Side-chain edits in an antibody Fv directed at a Pseudomonadaceae ABM domain protein

The target is an ABM domain-containing protein from Pseudomonadaceae, and the sequence used may represent one domain of it. The site combines a helical surface with an adjacent β-strand, offering exposed backbone groups, nonpolar side chains and several charges.

Target sequence: MTTALTLIATINALPGHAEAVAAGLQRLVTATCAEPGCLQYALHRNKENSHQFVMIEQWRDAEALDQHRAAPHFVHFTNTFGERLAGIDLLPLQPLT

Starting Fv: VH: EVQLVQSGAEVKKPGSSVKVSCKASGGTFSTYEISWVRQAPGQGLEWMGGIDRYLDTINYAQKFQGRVTITADESTSTAYMELSSLRSEDTAVYYCARSNVKNLLDRHGIDSWGQGTLVTVSS VL: NFMLTQPHSVSESPGKTVTISCTRSSGSIRTGYVYWYQQRPGSAPTTVIYRNSKRASGVPDRFSGSIDSSSNSASLTISGLKTEDEADYYCQSNETGNTDLVFGGGTKLTVL

The predicted pose of the binder on its target:
């Protein structure tokens, strides 16, 4: 019935914007972890590319993810940083164990 | 390159239903949202609803709630829009349109349009 | 829950610059991205601008998009107008967390 969602979000900052994006993502993590449907929201930086960040995410179900994308803190992040990003690429995962 | 190919023009009587198809090629069908947008003669664009293949969700514009049904067939990479209880005011060109839901920043815009399907409702 | 208002028509001579406005009726223009579509007579729309200001693939540099928070509007600017730019132009937006797409009423651009 309810199926947890696992996905990777890859956030690519444009040149000159990595540190501002990193700070924005850290604030986003704090607010997102307070959402009832958030099971995991862990921010990482690629050790080989300082402009690339990875969010490892787990959501209770599709509705929880929908609510996250409508949340004020998420909307604020995308509006504030959207033009300083090349994109946010999503990779949905199917657990094998 | 994504291509959206729609079914051909239809002539319908008031009170009947129409089902328009939209076959997608290019890219993985499950990473797209397919929206339906109509345009009455001489009028602007009007969003009717969409199906998000990534999250398996369907959303309808309030105006069409109860009359429109949007479905998809993964095996044929085809989306469908069915509009019931047709009226003369439903005469329009119906477009399918694609959004790339894989890139979260672009999911609410359209990056590809079908050629359109004229539906004429007349007695 | 909001409307996007565009002028019904604009016109300008070849080689000149035109700006088409798109004003949001309620809530901030910045709560979602603005997209622009070009529709030539008898044809399906094509995407010109996405994410407020980014040009779609194959769109000439003379097309640009911008946002103005103080007037709560977006603008499509076309410089170096060509007769082939004569078309209807639609803006579109939504709030980032809302799936409903809202289109402006459209602007007929005439190149005289």
């Amino acid at each position: 019935m309810t199926t947890a969602l696992t996905l990777i979000a890859t956030i690519n900052a444009l040149p000159g914007h990595a540190e501002a994006v990193a700070a924005g993502l850290q604030r986003l993590v704090t607010a997102t972890c307070a959402e009832p449907g958030c099971l995991q929201y862990a921010l990482h930086r690629n050790k080989e590319n300082s402009h690339q960040f990875v969010m490892i995410e787990q959501w209770r179900d599709a509705e929880a993810l929908d609510q996250h994308r409508a949340a004020p803190h998420f909307v604020h992040f995308t509006n504030t940083f959207g033009e300083r990003l090349a994109g946010i690429d999503l990779l949905p995962l199917q657990p094998l164990t | 390159e994504v291509q959206l190919v729609q079914s051909g023009a239809e002539v319908k009587k008031p009170g009947s239903s129409v089902k328009v198809s939209c076959k997608a090629s290019g890219g993985t069908f499950s990473t797209y949202e397919i929206s339906w947008v109509r345009q009455a003669p001489g009028q602007g664009l009007e969003w009717m609803g969409g199906i998000d293949r990534y999250l398996d969700t369907i959303n309808y514009a309030q105006k069409f709630q109860g009359r429109v049904t949007i479905t998809a067939d993964e095996s044929t990479s085809t989306a469908y829009m069915e509009l019931s209880s047709l009226r003369s005011e439903d005469t329009a060109v119906y477009y399918c349109a694609r959004s790339n839901v894989k890139n979260l920043l672009d999911r609410h815009g359209i990056d590809s349009w079908g050629q359109g399907t004229l539906v004429t409702v007349s007695s | 829950n909001f409307m996007l208002t565009q002028p019904h028509s604009v016109s300008e001579s070849p080689g000149k610059t035109v700006t088409i406005s798109c004003t949001r009726s309620s809530g901030s223009i910045r709560t979602g991205y603005v997209y622009w579509y070009q529709q030539r007579p008898g044809s399906a729309p094509t995407t010109v601008i996405y994410r407020n200001s980014k040009r779609a693939s194959g769109v000439p540099d003379r097309f640009s998009g911008s946002i103005d928070s103080s007037s709560n509007s977006a603008s499509l600017t076309i410089s170096g107008l060509k007769t082939e730019d004569e078309a209807d132009y639609y803006c579109q937006s939504n709030e980032t967390g809302n799936t409903d797409l809202v289109f402006g009423g459209g602007t007929k651009l005439t190149v005289l």

Binder residues carry the prefix H: (heavy chain) or L: (light chain), and unprefixed residues belong to the target. Numbering runs sequentially along each chain and follows no antibody scheme. All structures and binding effects described here come from computation, and none has been measured.

In the starting model, CDR-H3 lies along the target strand. H:K102 and H:L104 form main-chain hydrogen bonds with L90 and I88, respectively, H:N103 bonds to the I88 backbone, and H:L104 and H:L105 rest against both strand and helical residues. H:R107 lies near the similarly charged R69. In CDR-H2, H:Y54 touches P92, while in CDR-L1, L:R30 and L:Y33 hydrogen-bond to N79 and T78. Each variant is made from, and compared with, the best design so far, called the incumbent.

(1) Owing to H:T57K, the complex is predicted to strengthen. The threonine in CDR-H2 only grazes the helical residue D66, whereas the lysine lies against it and forms a salt bridge. A longer, positively charged side chain probably suits a carboxylate at the limit of threonine's reach. A hydrogen bond also appears elsewhere, between L:N52 and E83. The edit is carried forward.

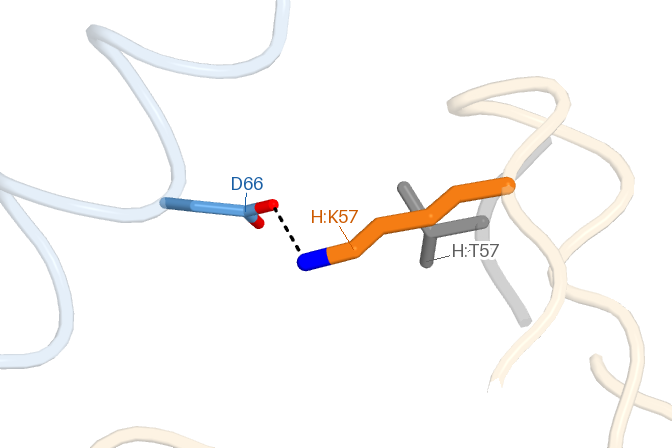
H:T57K beside D66, with the old side chain in gray, the new one in orange and target residues in blue. Here and below, any dashes link polar atoms that lie close in one sampled model; the text goes by what most predictions agree on, which may be fewer bonds.

(2) Carrying H:L105N, the Fv is predicted to be a far weaker binder than the incumbent. The CDR-H3 leucine nestles against T78, L85, G87 and I88, a largely nonpolar patch between helix and strand. The variant cannot be placed reliably on the target, so its contacts are unknown. Asparagine is similar in size, but burying its amide here would plausibly cost hydration with little in return. H:L105 stays.

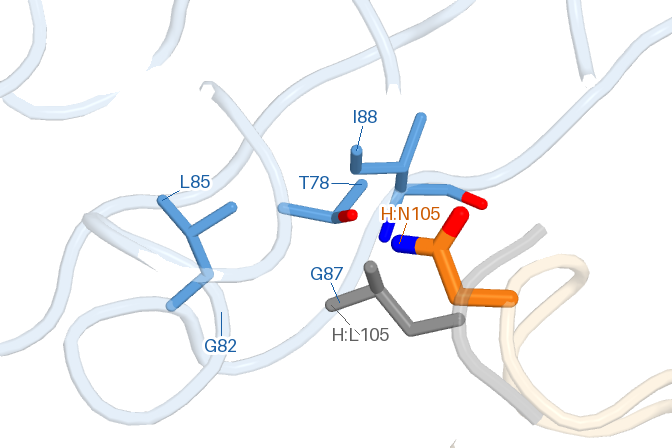
H:L105N overlaid on the incumbent's pose, with T78, L85, G87 and I88.

(3) This variant carries H:K57H/L:R51Y and is expected to bind far less well than the incumbent. The edits replace the lysine paired with D66 and a CDR-L2 arginine that hydrogen-bonds to the backbone of L85 and A86. No dependable binding geometry emerges. Mostly neutral histidine is probably a poor partner for D66, and tyrosine lacks arginine's multiple donors, but the two effects cannot be separated. Neither edit is kept.

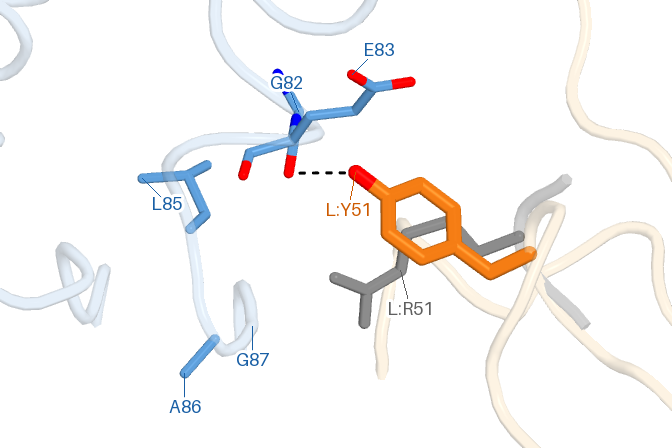
L:R51Y with G82, E83, L85, A86 and G87.

(4) The edit evaluated is L:T31I, and the resulting Fv is modelled as a much looser binder than the incumbent. Both threonine and isoleucine at this CDR-L1 position merely brush N79. The losses occur elsewhere, as H:N103 gives up its bond to the I88 backbone and L:R51 its bonds to L85 and A86. A larger, nonpolar residue at the rim may shift how the Fv sits, although the local contacts do not show how. The edit is dropped.

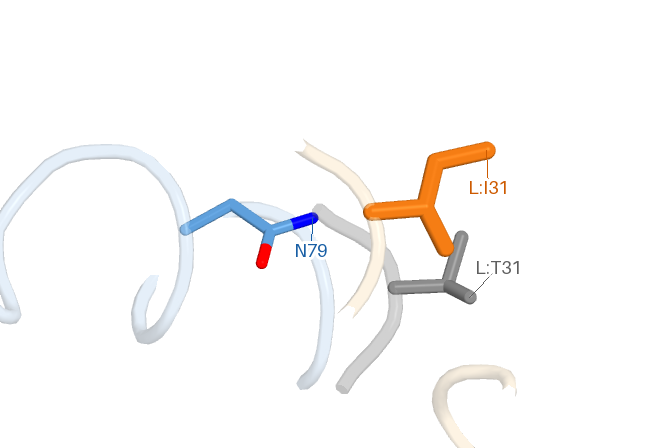
L:T31I beside N79.

(5) The H:L55F variant's engagement with the target is predicted to intensify. The CDR-H2 leucine contacts A62 and L65, while the phenylalanine keeps L65 and exchanges A62 for the strand residues L90 and P92. Its neighbour H:Y54 also gains packing against L90 and a hydrogen bond to that residue's backbone. The broader ring seems to span the nonpolar surface between helix and strand, helping the loop settle. This variant becomes the incumbent.

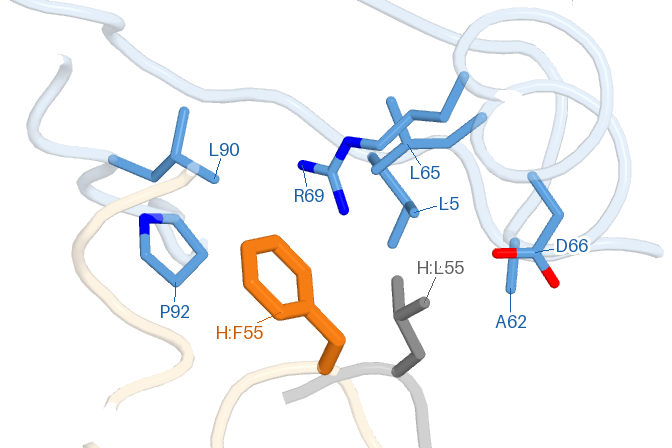
H:L55F among A62, L65, L90 and P92.

(6) With H:Y54K/H:R107K, the modelled complex weakens sharply. H:K54 still touches P92 but loses the tyrosine's hydrogen bond and packing at L90, and H:F55 loses contact with P92. In CDR-H3, H:K107 has no stable target contact, where the arginine sat close to R69. Any relief of charge repulsion may be outweighed by the loosening of CDR-H2, though neither edit is tested alone. Both are discarded.

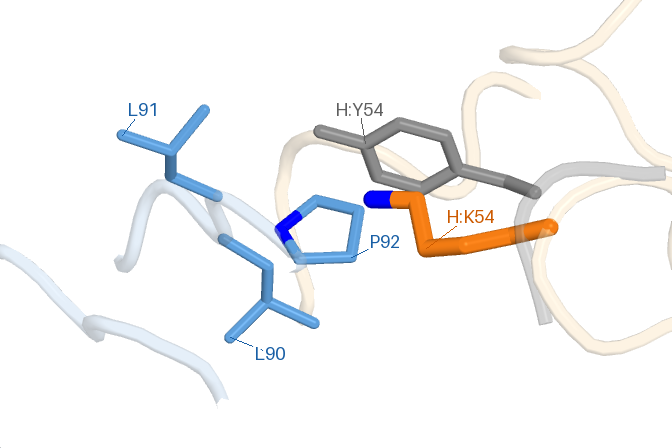
H:Y54K with L90, L91 and P92.

(7) Carrying H:T31G/L:T31D, the Fv is expected to be a stronger binder than the incumbent. The CDR-H1 position makes no persistent target contact as either threonine or glycine, and the CDR-L1 position only skims V75 and N79 before and after. The contacts therefore do not explain the gain, and it cannot be assigned to either edit. Both are carried forward.

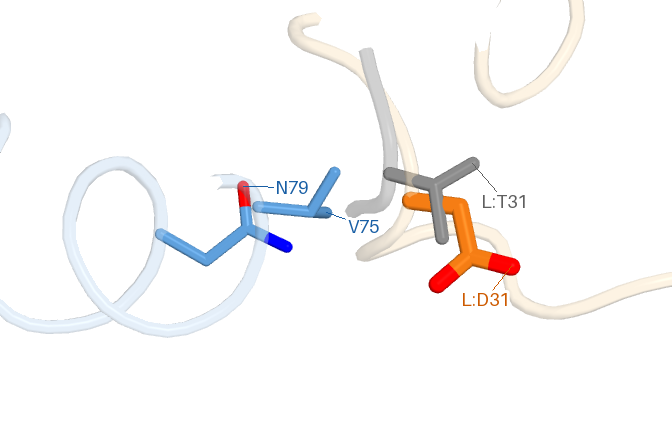
L:T31D beside V75 and N79.

(8) This variant carries H:F55Y and falls far short of the incumbent in predicted binding. In the incumbent, the phenylalanine sits against L7, L90 and P92, whereas the tyrosine makes only glancing contact with R69, L90 and P92. The sole chemical difference is a hydroxyl group, which probably finds too little room or no suitable partner on this nonpolar surface and displaces the ring. H:F55 is retained.

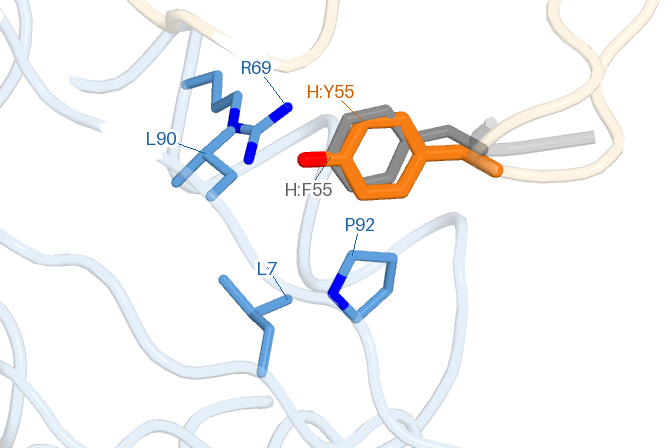
H:F55Y with L7, R69, L90 and P92.

(9) Under evaluation is H:K57N, which gives a looser computed binder than the incumbent. The salt bridge to D66 disappears, and the short, neutral asparagine finds no lasting contact in its place. Together with variant 1, this suggests that the position rewards reach and positive charge, and that polarity alone is not enough. The lysine stays.

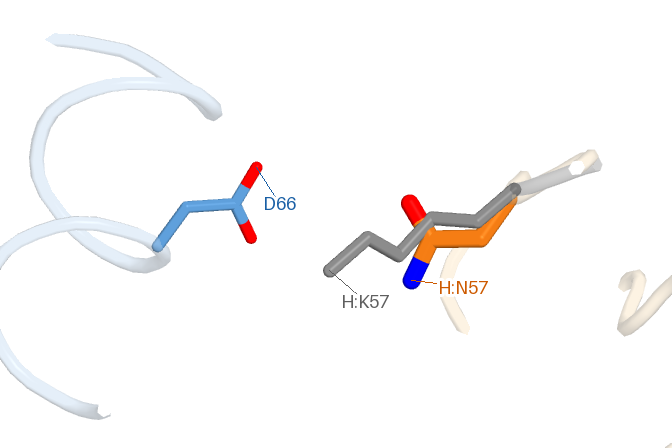
H:K57N beside D66.

(10) The H:K102T/L:D31L variant's engagement with the target is predicted to fade markedly. H:T102 preserves the main-chain hydrogen bond to L90, and L:L31 touches V75 and N79 as lightly as the aspartate does, so the contacts leave the loss unexplained. The result agrees with variant 4 in disfavouring a nonpolar residue at this CDR-L1 position, but the β-branched threonine in CDR-H3 could also contribute. Neither edit is kept.

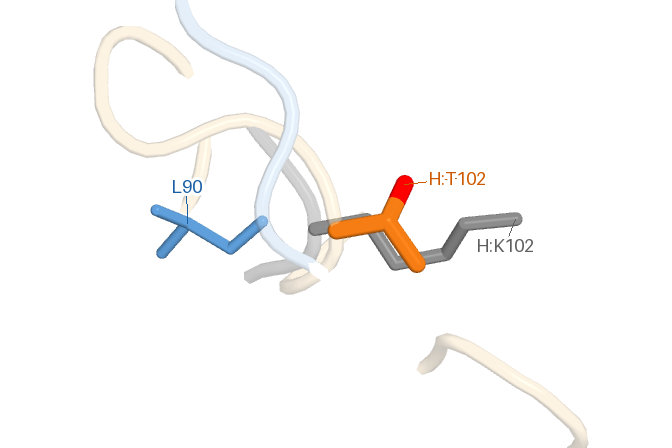
H:K102T beside L90.

(11) Owing to H:N103F/L:G97F, the complex is expected to weaken greatly. H:F103 lies against D89 but lacks the asparagine's hydrogen bond to the I88 backbone. In CDR-L3, L:F97 makes fuller contact with A70 than glycine does, while elsewhere H:F55 loses L7. Trading a hydrogen bond for a nonpolar ring beside a carboxylate is a plausible cost, although bulk in CDR-L3 may matter too. The incumbent stands.

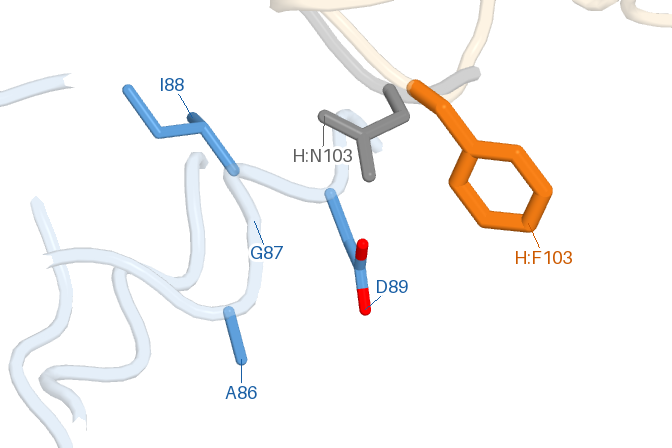
H:N103F with A86, G87, I88 and D89.

(12) Carrying L:G97P, the Fv is predicted to bind about as well as the incumbent. Proline rests against A70, which the glycine hardly reaches. The loop apparently tolerates a more rigid residue here, but the added contact brings no clear benefit. The edit is not adopted.

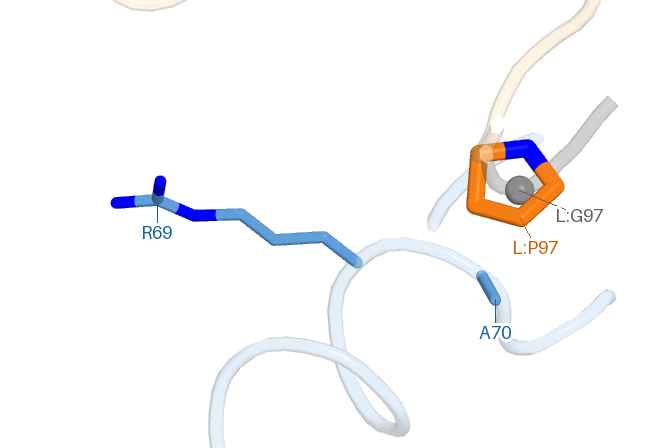
L:G97P with R69 and A70.

(13) This variant carries L:S53G and roughly matches the incumbent in computed binding. The CDR-L2 serine has only marginal contact with E83, and the glycine has no steady contact with the target. The serine side chain thus seems to contribute little at this peripheral position. The incumbent is unchanged.

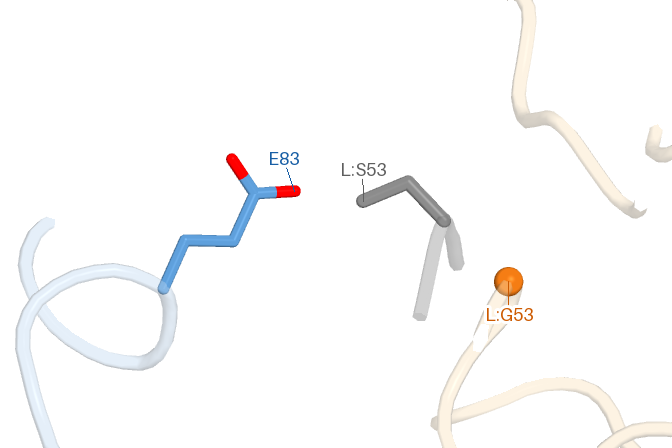
L:S53G beside E83.

(14) The edit examined is H:Y54F, and the resulting Fv is modelled as a looser binder than the incumbent. The ring still lies against L90 and P92, but the hydrogen bond to the L90 backbone goes with the hydroxyl, and H:F55 loses L7 and P92. That bond may help position both rings. Comparison with variant 8 shows how local such preferences are, since the predictions favour a hydroxyl on one ring and disfavour it on the next. H:Y54 stays.

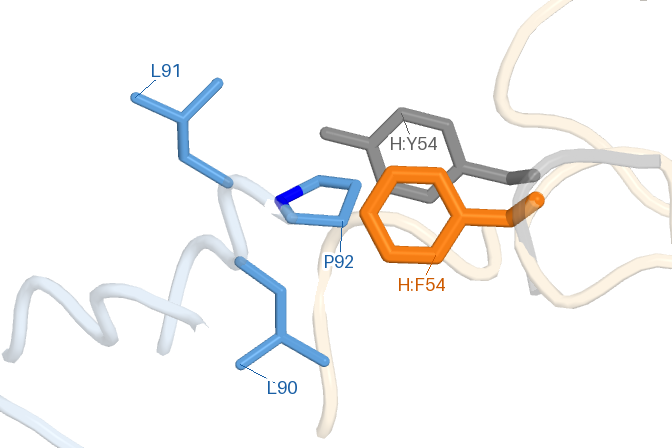
H:Y54F with L90, L91 and P92.

(15) The H:K102Y/L:R51F variant's predicted engagement with the target falls steeply. In the incumbent, H:K102 pairs with the L90 main chain and L:R51 bonds to the backbone of L85 and A86, but the variant yields no trustworthy arrangement for comparison. A phenylalanine side chain cannot donate such bonds. Both aromatic replacements of L:R51 fare badly, yet each comes with a second edit, so the arginine's importance remains an inference. Both edits are rejected.

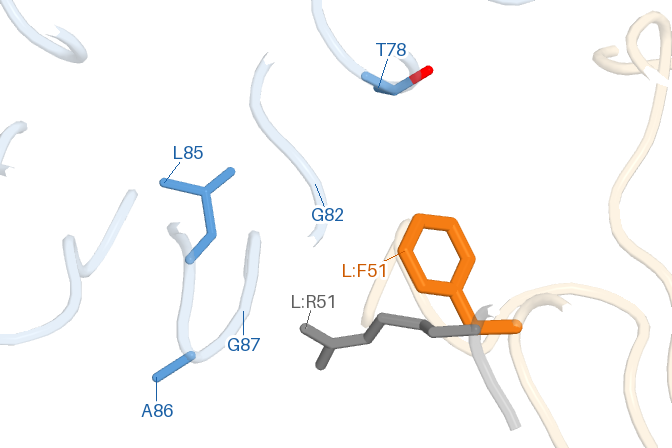
L:R51F with T78, G82, L85, A86 and G87.

(16) With H:L104E/L:T96V, the modelled complex strengthens. H:E104 keeps the leucine's contacts with F74 and I88 and its main-chain bond to I88, gives up L90, and turns simple packing against R69 into a salt bridge. H:R107 now also lies against R69, perhaps because the carboxylate eases repulsion between the two arginines. In CDR-L3, L:V96 meets A70, where threonine has no regular contact. Either edit or both could account for the gain, and both are carried forward.

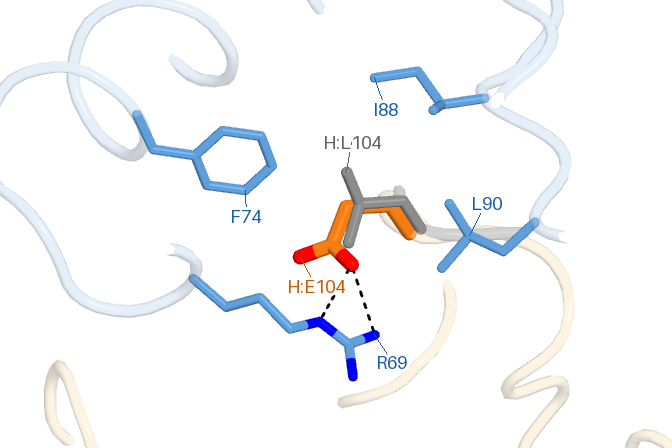
H:L104E among R69, F74, I88 and L90.

(17) Carrying H:E104R, the Fv is expected to be a far weaker binder than the incumbent. The arginine keeps the main-chain bond to I88, contacts F74, I88 and L90, and forms a salt bridge with E57 in place of the one with R69. H:K57 gains packing against D66, but H:F55 loses L7 and P92. A long cation near R69 and H:R107 probably brings repulsion and crowding that the new contacts do not repay. The edit is discarded.

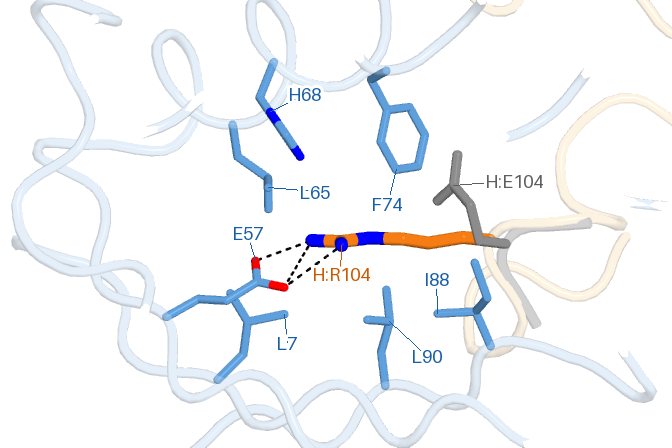
H:E104R with L7, E57, F74, I88 and L90.

The best design overall is variant 16, which carries H:T31G/H:L55F/H:T57K/H:L104E/L:T31D/L:T96V. It is predicted to bind far better than the starting Fv, and its interface is modelled with confidence.

Final Fv: VH: EVQLVQSGAEVKKPGSSVKVSCKASGGTFSGYEISWVRQAPGQGLEWMGGIDRYFDKINYAQKFQGRVTITADESTSTAYMELSSLRSEDTAVYYCARSNVKNELDRHGIDSWGQGTLVTVSS VL: NFMLTQPHSVSESPGKTVTISCTRSSGSIRDGYVYWYQQRPGSAPTTVIYRNSKRASGVPDRFSGSIDSSSNSASLTISGLKTEDEADYYCQSNEVGNTDLVFGGGTKLTVL

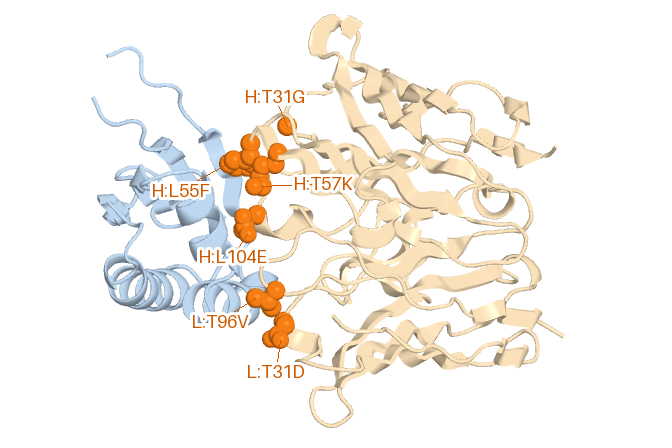
The whole final complex, with the target in pale blue, the binder in pale orange and side chains that differ from the start as orange spheres.

Taken together, the predictions favour a binder that pairs CDR-H3 with the target backbone at I88 and L90 and covers the nonpolar surface beside it. Within that loop, they favour leucine at H:105 and probably a hydrogen-bonding side chain at H:103. H:104 accommodates leucine or glutamate, and the best design combines glutamate, facing R69, with a valine at L:96 against A70. The clearest evidence from single edits is in CDR-H2: tyrosine at H:54 to bond to the L90 backbone, phenylalanine at H:55 to cover L7, L65, L90 and P92, and lysine at H:57 to reach D66. The light chain adds hydrogen bonds through L:R30, L:Y33 and L:R51, and appears to do best with a small polar or acidic residue at L:31.

The predictions disfavour asparagine at H:105, arginine at H:104, a short neutral residue at H:57, bulky aliphatic residues at L:31, and either adding a hydroxyl to H:F55 or removing it from H:Y54. Replacing H:K102, H:N103 or L:R51 also looks risky, on the evidence of paired edits only. Glycine at L:53 and proline at L:97 make little predicted difference.